# Tracing substitutions in an antibody Fv against an Aquimarina DUF4248 protein

The starting design was an antibody Fv seated across a partly helical face of its target, a DUF4248 domain-containing protein from Aquimarina. All structures and outcomes here are model-based predictions, untested by experiment. Residues are numbered sequentially along each chain rather than by an antibody scheme.

Target sequence: MSGTIGKTNKRYKAVSKTVLHQAYQCSPYTFRQWIKKINRKLGSYSGGLYTPKQVKIIIDHLGEPPLLEDVIYQSKY

Starting design: VH: DVKLQESGGGLVQPGGSLKLSCAASGFTLDDDQYSWVRQTPEKRLEWVAYISTGDGSTYYPDTVKGRFTISRDNAKNTLYLQMNSLKEDTAMYYCARKTLYGRYGLVMDVWGAGTTVTVSS VL: DIQMTQSPSSLSASLGGKVTITCKASQDIYKRVAWYQHKPGKGPRLLIHYASRLQPGIPSRFSGSGSGRDYSFSISNLEPEDIATYYCLQYYNPYTFGGGTKLEIK

Folding the sequences together gives this model.
Amino acid sequence: MSGTIGKTNKRYKAVSKTVLHQAYQCSPYTFRQWIKKINRKLGSYSGGLYTPKQVKIIIDHLGEPPLLEDVIYQSKY
Amino acid sequence: DVKLQESGGGLVQPGGSLKLSCAASGFTLDDDQYSWVRQTPEKRLEWVAYISTGDGSTYYPDTVKGRFTISRDNAKNTLYLQMNSLKEDTAMYYCARKTLYGRYGLVMDVWGAGTTVTVSS
Amino acid sequence: DIQMTQSPSSLSASLGGKVTITCKASQDIYKRVAWYQHKPGKGPRLLIHYASRLQPGIPSRFSGSGSGRDYSFSISNLEPEDIATYYCLQYYNPYTFGGGTKLEIK
């Protein structure tokens, strides 16, 4: 795993579309509408998961979801 | 100055058709999402159509599905509602722009003043 | 479909007073509630979204709160310009308006 410690305290998981829209507490239909403007930037959804990079792009667009713990590795000093 | 203005309302007989227009000024239609909402004579507000950005997917409640068609013409900066087989559709019709407020959701924030459709024999 | 039960259907209050309107959803809607002001001859005006977030330019005498199924909207320091009909909207899936509340100022 290559992450930049100290730049942010959060590292994003690879997560399914289902995990992601549930973290945002919205329907899958609503979530699809929320991300339409960034679909080109996101690229393809393959293997049943968004990559950590794709998850970051979504969070940069929407802000952090209410259930953030479902999409990050938590730091526990 | 951001505005939406509906037009094309009028009196129509049952079974007839009308096409409503919604002209945008002060912004362009191309990247936002839009809805048509109507206010019935009983003062209830009902969503009747919306069109998504990008692929232009359209959505309708069962009450109008198959009879109403939402579309847009980005070159004319205008949203349309084609209404066919009119029946209990008398209402004030509004168009509205939806804005994404991040994780808080898509909310209709800019509305036109409305155009009246009356269906009577 | 998600139903929104808004009450009261009408109310009357004095200038400078405070009123509270409620909406109850038929299921959890995760604060996806907006409040609109509607005056004759105009389109609805968005006041509040996400249960409690004021739109830019809306006076702080308008407020909203709630979670789960139960949501409230209040206007304090009532002014004559507040005469209108007010609607809640759930926008969790897809869109349902409350029945409206007609506000009169006596």
């Amino acid at each position: 795993m290559s992450g930049t410690i100290g730049k942010t305290n959060k590292r994003y998981k690879a997560v399914s579309k289902t995990v992601l829209h549930q973290a945002y507490q919205c329907s899958p239909y609503t979530f699809r509408q929320w991300i339409k403007k960034i679909n080109r930037k996101l690229g393809s959804y393959s293997g049943g998961l968004y990559t950590p990079k794709q998850v970051k792009i979504i969070i940069d667009h929407l802000g952090e979801p209410p259930l953030l713990e479902d999409v990050i590795y938590q730091s526990k000093y | 100055d951001v505005k939406l203005q509906e037009s094309g309302g009028g009196l129509v007989q049952p079974g007839g058709s009308l096409k409503l227009s919604c002209a945008a000024s002060g912004f362009t239609l191309d990247d936002d999402q839009y809805s048509w909402v109507r206010q019935t004579p009983e003062k209830r507000l009902e969503w009747v159509a919306y069109i998504s950005t990008g692929d232009g997917s359209t959505y309708y409640p069962d009450t109008v599905k198959g009879r109403f068609t939402i579309s847009r013409d980005n070159a004319k900066n205008t949203l349309y509602l084609q209404m066919n087989s009119l029946k209990e559709d008398t209402a004030m019709y509004y168009c509205a722009r939806k804005t994404l407020y991040g994780r808080y959701g898509l909310v209709m924030d800019v509305w036109g003043a409305g155009t009246t459709v009356t269906v009577s024999s | 479909d998600i139903q929104m039960t808004q009450s009261p259907s009408s109310l009357s209050a004095s200038l400078g007073g405070k009123v509270t309107i409620t909406c109850k959803a038929s299921q959890d809607i995760y604060k996806r509630v907006a409040w609109y002001q509607h005056k004759p001859g105009k389109g609805p005006r968005l006041l509040i979204h996400y249960a409690s977030r004021l739109q830019p330019g809306i006076p702080s005498r308008f407020s909203g709160s709630g979670s789960g199924r139960d949501y409230s909207f209040s206007i304090s320091n009532l002014e004559p310009e507040d005469i209108a009909t007010y609607y809640c909207l759930q926008y969790y899936n897809p869109y349902t308006f409350g029945g409206g509340t007609k506000l009169e100022i006596k």

CDR-H3 lay in the middle, with heavy Leu100 against target Trp34, His61 and Leu62, and heavy Leu106 against target Gln33 and Trp34. Heavy Arg103 reached target Tyr24 and the backbone of Leu62 and Glu64. On one flank, heavy Asp32 and Asp55 formed salt bridges with target Lys37 and Lys36, respectively. On the other, light Tyr30, Arg32 and Tyr92 met the target stretch from Tyr24 to Thr30.

## Step 1: heavy G102F

The heavy G102F variant showed poorer predicted binding than the starting design. This CDR-H3 glycine had only grazed target Trp34 and Leu62, and with phenylalanine the complex could not be modelled reliably. A rigid ring may have been hard to accommodate there.

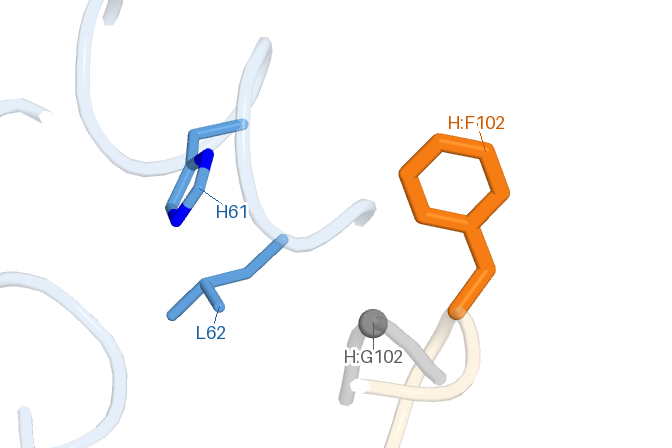
Heavy G102F, laid onto the earlier pose near target His61 and Leu62, with the old side chain gray, the new one orange and target residues blue. Throughout, dashed lines are the polar contacts of just the one model drawn; the text follows the consensus of the predictions, so the two can differ.

## Step 2: heavy L106F

Where heavy L106F was made, predicted affinity slipped. The CDR-H3 leucine had rested against target Gln33 and Trp34, whereas the variant found no dependable placement. Phenylalanine is also hydrophobic, so its size or shape was the likelier problem.

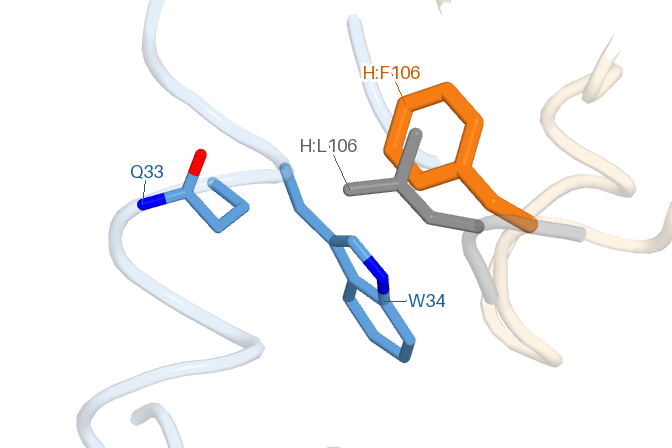
Heavy L106F beside target Gln33 and Trp34.

## Step 3: heavy L100V

In the heavy L100V variant, the modelled interaction was weakened. Leucine had spanned target Trp34, His61 and Leu62, and valine left the docking uncertain. The shorter side chain probably could not reach across this largely hydrophobic patch.

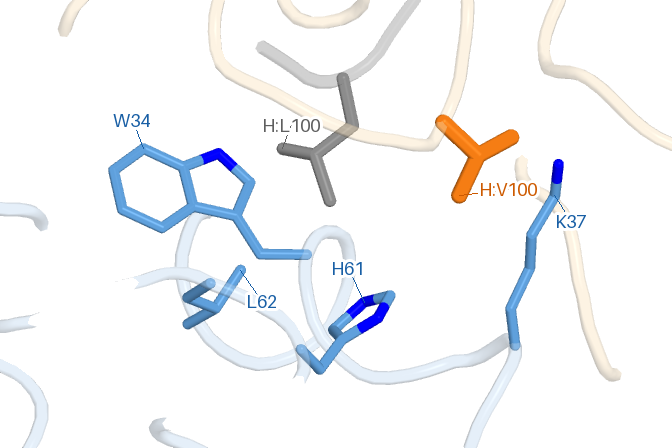
Heavy L100V, laid onto the earlier pose, with target Trp34, Lys37, His61 and Leu62.

## Step 4: heavy L29I

Predicted binding strength for heavy L29I seemed higher than for the starting design, and the variant became the running best. Neither residue made lasting contact with the target, so contacts do not explain the gain. An indirect effect on the shape of CDR-H1 is possible.

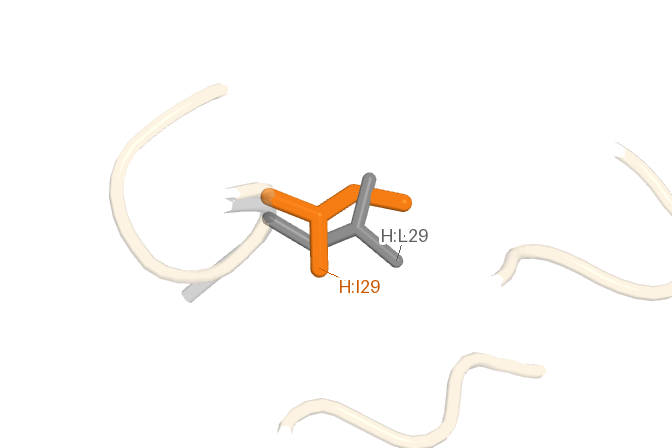
Heavy L29I, with no target residue close enough to be drawn.

## Step 5: heavy R103P

For heavy R103P, predicted affinity went down. Proline stayed against target Tyr24, but the arginine's main-chain hydrogen bond with target Leu62 disappeared. Proline lacks an amide hydrogen and restricts the backbone, either of which could explain that loss. A new contact between heavy Leu100 and target Leu62 did not compensate.

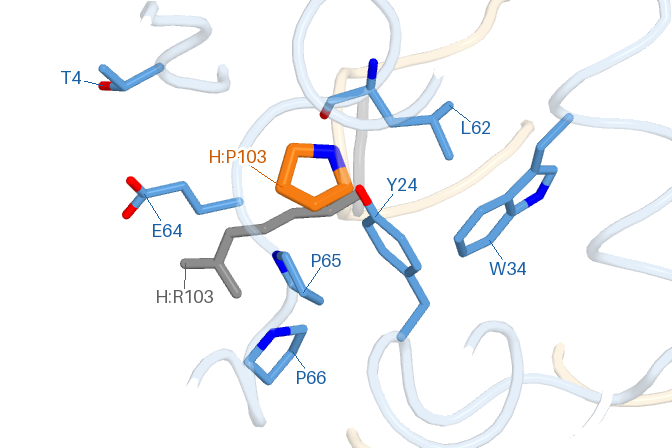
Heavy R103P among target residues including Tyr24, Trp34, Leu62 and Glu64.

## Step 6: heavy Q33F/G102K and light N93D

The variant combining heavy Q33F/G102K with light N93D showed much poorer predicted binding. Heavy Gln33 in CDR-H1 had hydrogen-bonded to the backbone of target Gln33. Heavy Gly102 had only skimmed the target, as had light Asn93 in CDR-L3, near target Ser27 and Tyr29. No trustworthy complex emerged, and the loss could not be assigned to one substitution.

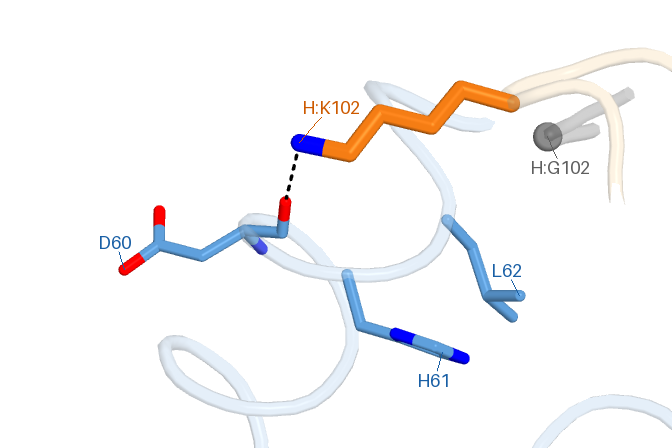
Heavy G102K, from the combined variant, near target Asp60, His61 and Leu62.

## Step 7: heavy L106V

Where heavy L106V was made, computed affinity fell sharply. Leucine had leaned on target Trp34, and with valine the binding arrangement was unresolved. Both a larger and a smaller hydrophobic residue had now fared worse, suggesting a close fit to leucine.

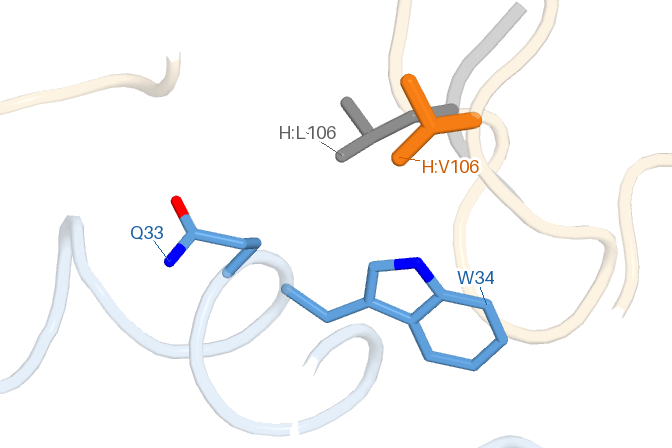
Heavy L106V beside target Gln33 and Trp34.

## Step 8: heavy G102K and light Y91D/N93D

With heavy G102K and light Y91D/N93D, the modelled interaction was greatly strengthened, and all three were carried forward.

Heavy Lys102 lay along target His61 and hydrogen-bonded to the backbone of Asp60 and His61. These sit at a helix end, where exposed carbonyls generally suit a flexible, positively charged side chain. Light Asp93 settled against target Ser27 with a hydrogen bond, while light Asp91 just brushed target Thr30, where tyrosine had made no steady contact. Elsewhere, light Arg32 gained contact with target Trp34 as heavy Leu100 lost it, and CDR-H2 gave up hydrogen bonds to target Tyr29 and Gln33.

Heavy G102K and light N93D had also appeared in step 6, so their effect evidently depended on the accompanying changes. No single substitution could take the credit.

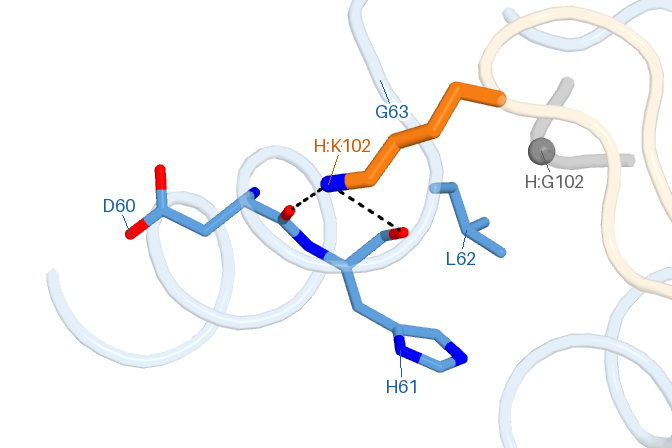
Heavy G102K, from the combined variant, with target Asp60, His61, Leu62 and Gly63.

## Step 9: light Y92W

Predicted binding strength for light Y92W seemed far lower than for the running best. This CDR-L3 tyrosine had lain along target Gln25, Cys26 and Ser27, its backbone hydrogen-bonding to Ser27 and Thr30. Tryptophan gave no reliable docking, perhaps because its larger ring disturbed that close approach.

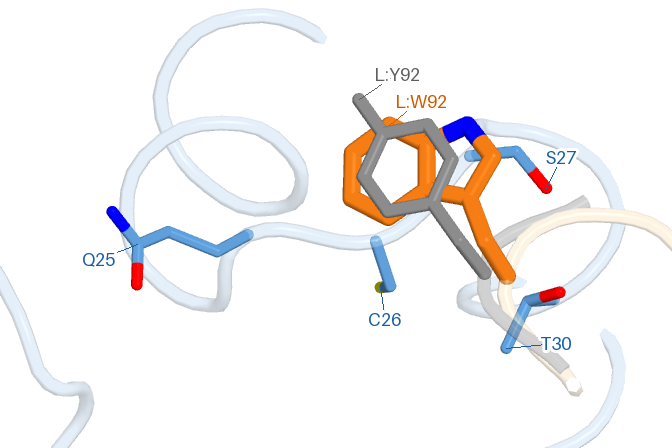
Light Y92W with target Gln25, Cys26, Ser27 and Thr30.

## Step 10: heavy L100F

For heavy L100F, predicted affinity stayed about level, and leucine was kept. Phenylalanine held on to target Leu62 and traded His61 for Trp34, while heavy Lys102 gained contact with target Leu62 and Gly63. The patch seemed to tolerate extra bulk better than shortening, although valine had been tried in an earlier background.

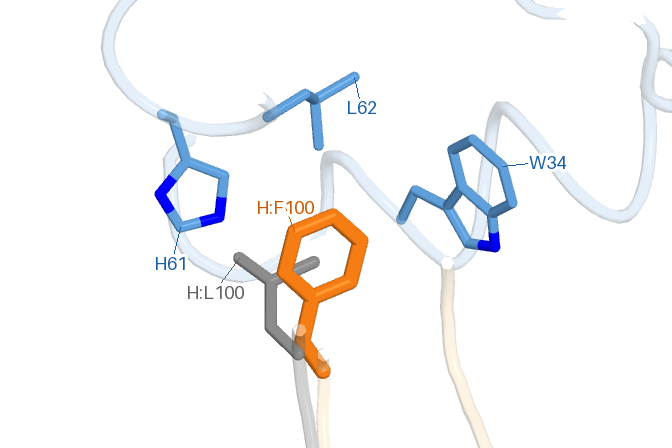
Heavy L100F with target Trp34, His61 and Leu62.

## Step 11: light Y92D

The light Y92D variant showed poorer predicted binding. Aspartate still touched target Cys26 and hydrogen-bonded to Ser27 and Thr30, but lost the packing against Gln25 and Ser27 and the main-chain pairing with Ser27. Light Asp93 also loosened against that serine, and new CDR-H2 contacts did not make up the difference. Together with step 9, this suggested a need for a ring of about tyrosine's size.

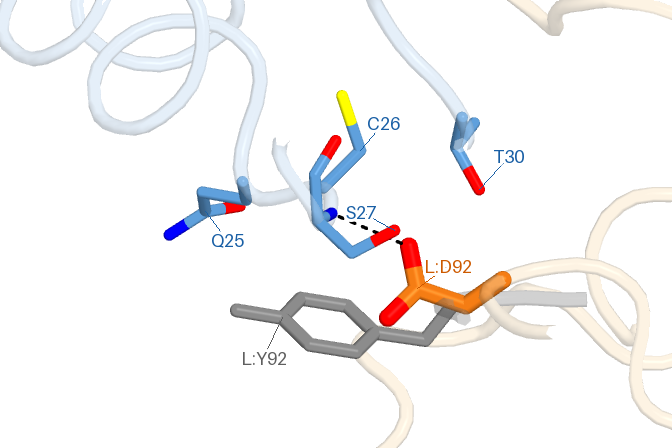
Light Y92D with target Gln25, Cys26, Ser27 and Thr30.

## Step 12: heavy S57V

Where heavy S57V was made, predicted affinity was essentially preserved, and the substitution was not retained. This CDR-H2 serine had hydrogen-bonded to target Lys36, whereas valine made a nonpolar contact with it. Lysine offers both a charged tip and a hydrocarbon stem, which may explain the even trade.

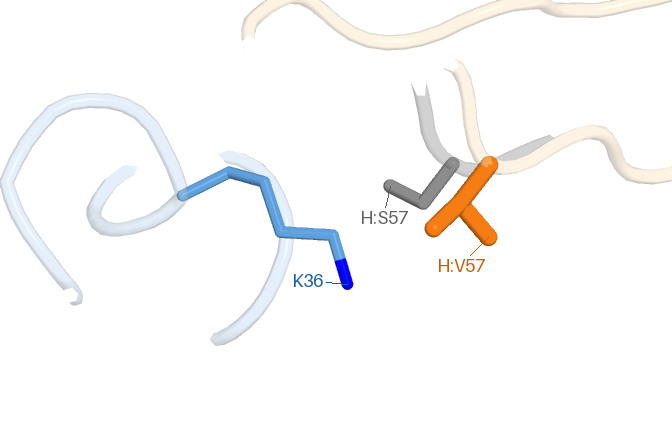
Heavy S57V beside target Lys36.

## Step 13: heavy G105T

In the heavy G105T variant, the modelled interaction was severely weakened. Glycine had made only glancing contact with target Trp34, and threonine left the complex poorly defined. There may have been no room for a branched side chain, or CDR-H3 may have needed glycine's backbone freedom.

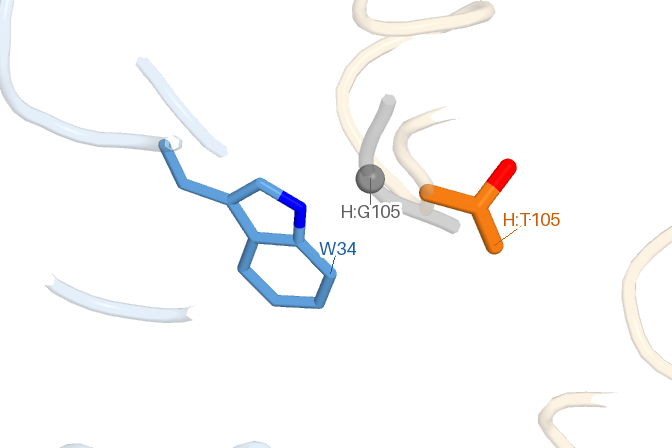
Heavy G105T beside target Trp34.

## Step 14: light Y30E

Computed binding strength for light Y30E seemed far below that of the running best. The CDR-L1 tyrosine had rested on target Gln25, and no convincing placement emerged with glutamate. Losing the flat ring, adding a charge, or both could have been responsible.

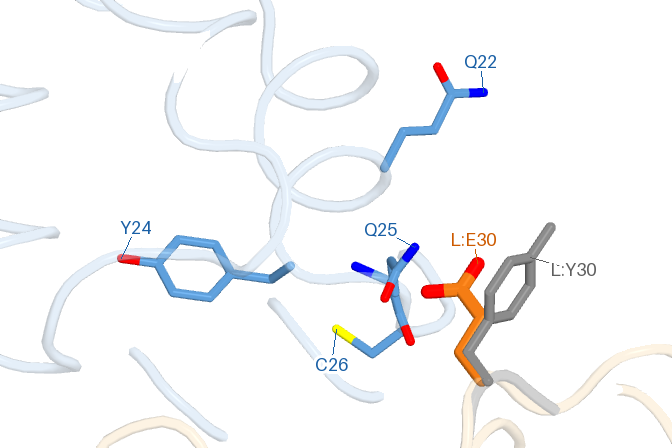
Light Y30E, laid onto the earlier pose, with target Gln22, Tyr24, Gln25 and Cys26.

## Step 15: heavy K98L

For heavy K98L, predicted affinity went up, and the variant became the running best. Neither residue at this position near the base of CDR-H3 steadily touched the target. Heavy Thr53 gained packing against target Lys36 and Lys37, as did heavy Asp55 against Lys36. Meanwhile, heavy Gln33 and Lys102 lost hydrogen bonds to the backbone of target Gln33 and Asp60, respectively, and heavy Tyr59 left target Tyr29. Leucine may have reseated the loops, though these mixed changes do not clearly explain the gain.

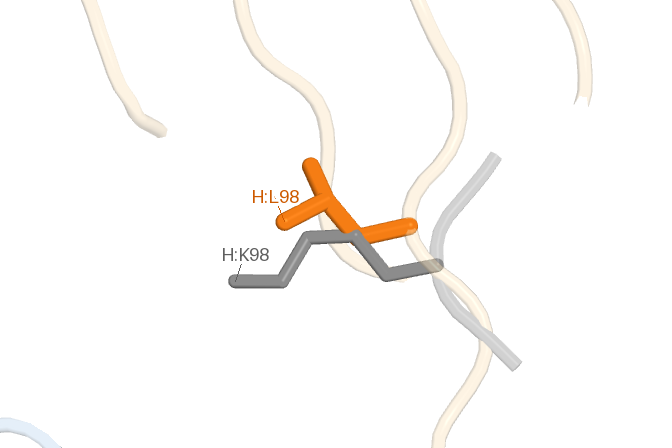
Heavy K98L, with no target residue close enough to be drawn.

## Step 16: light R32H

The light R32H variant showed roughly unchanged predicted binding and was not carried forward. In CDR-L1, histidine kept arginine's hydrogen bond to the target Gln25 backbone and its contact with Trp34, but lost the bond to Tyr24 and the packing against Gln25 and Cys26. New contacts elsewhere, with target Tyr29 and Pro66, may have offset these losses and a looser hold by heavy Leu100 and Leu106.

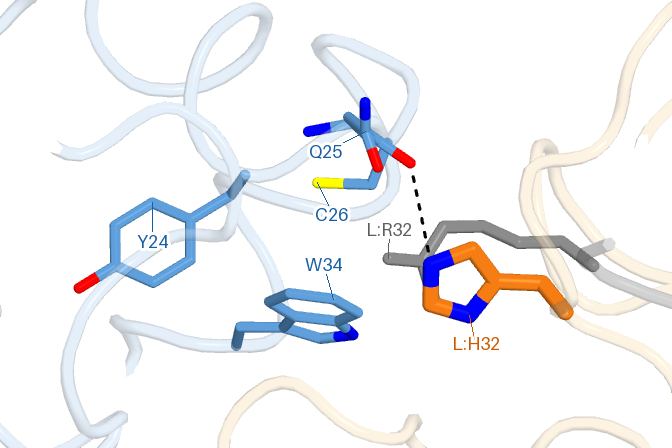
Light R32H with target Tyr24, Gln25, Cys26 and Trp34.

## Step 17: heavy Q33F/Y34M and light R32H

Where heavy Q33F/Y34M and light R32H were combined, predicted affinity was about the same, and none was retained. Heavy Phe33 reached target Gln33 and Lys36, whereas the glutamine had no longer made steady contact. Heavy Met34, like the tyrosine before it, stayed off the target, and light His32 behaved as in step 16. Heavy Tyr59 gained a hydrogen bond to target Lys36 while heavy Tyr50 lost one to target Gln33, so contacts seemed merely to be redistributed.

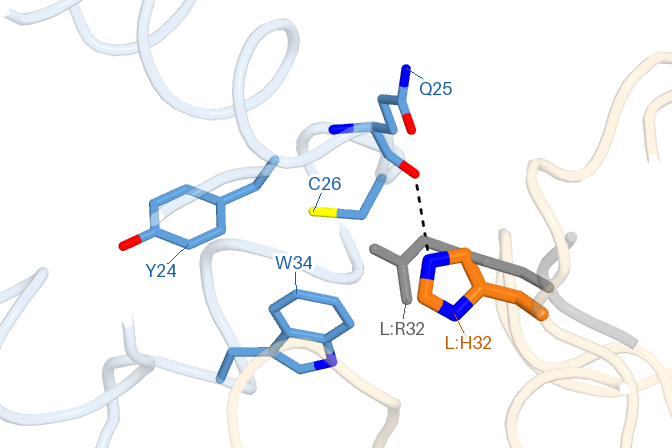
Light R32H, from the combined variant, with target Tyr24, Gln25, Cys26 and Trp34.

## Step 18: heavy Q33F

In the variant with heavy Q33F alone, the modelled interaction was broadly preserved, and the running best stood. The ring met target Lys36, and contacts formed elsewhere with target Tyr29. However, heavy Asp55 lost its packing against Lys36, and heavy Leu106 withdrew from target Gln33 and Trp34, plausibly cancelling any benefit. Phenylalanine was tolerated in this background, so it could not simply be blamed for step 6.

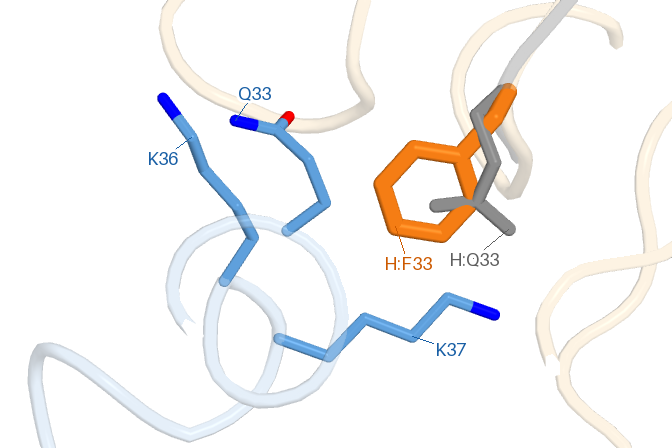
Heavy Q33F with target Gln33, Lys36 and Lys37.

## The final design

The best design overall came from step 15 and carried heavy L29I/K98L/G102K and light Y91D/N93D. Its interface was modelled with confidence, and it was predicted to bind far better than the starting design.

Final design: VH: DVKLQESGGGLVQPGGSLKLSCAASGFTIDDDQYSWVRQTPEKRLEWVAYISTGDGSTYYPDTVKGRFTISRDNAKNTLYLQMNSLKEDTAMYYCARLTLYKRYGLVMDVWGAGTTVTVSS VL: DIQMTQSPSSLSASLGGKVTITCKASQDIYKRVAWYQHKPGKGPRLLIHYASRLQPGIPSRFSGSGSGRDYSFSISNLEPEDIATYYCLQDYDPYTFGGGTKLEIK

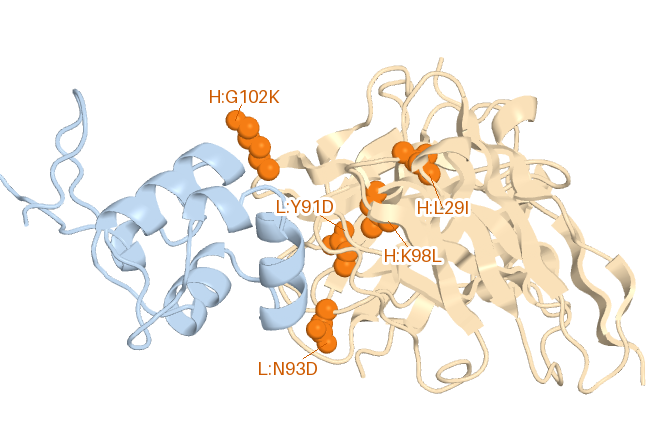
The whole final complex, with the target pale blue, the binder pale orange and side chains that differ from the start as orange spheres.

## What this target wants from a binder

The predictions favored a closely fitted CDR-H3 over target Trp34, His61 and Leu62: leucine or phenylalanine at heavy 100, leucine at heavy 106 and glycine at heavy 105. Heavy Arg103 supplied main-chain pairing with target Leu62.

Along target Tyr24 to Thr30, they favored tyrosines at light 30 and 92, with arginine or histidine at light 32 to bond to the target backbone. Heavy Lys102, finally resting against target Leu62, and light Asp93, bonded to target Ser27, were favored as a set with light Asp91.

Around target Lys36, heavy Asp55 supplied a complementary charge, while heavy 57 accepted serine or valine and heavy 33 glutamine or phenylalanine. Away from direct contact, heavy Ile29 and Leu98 each improved predicted binding.

The predictions argued against valine at heavy 100 or 106, phenylalanine at heavy 102 or 106, proline at heavy 103 and threonine at heavy 105. They also disfavored tryptophan at light 92 and acidic replacements for light Tyr30 or Tyr92.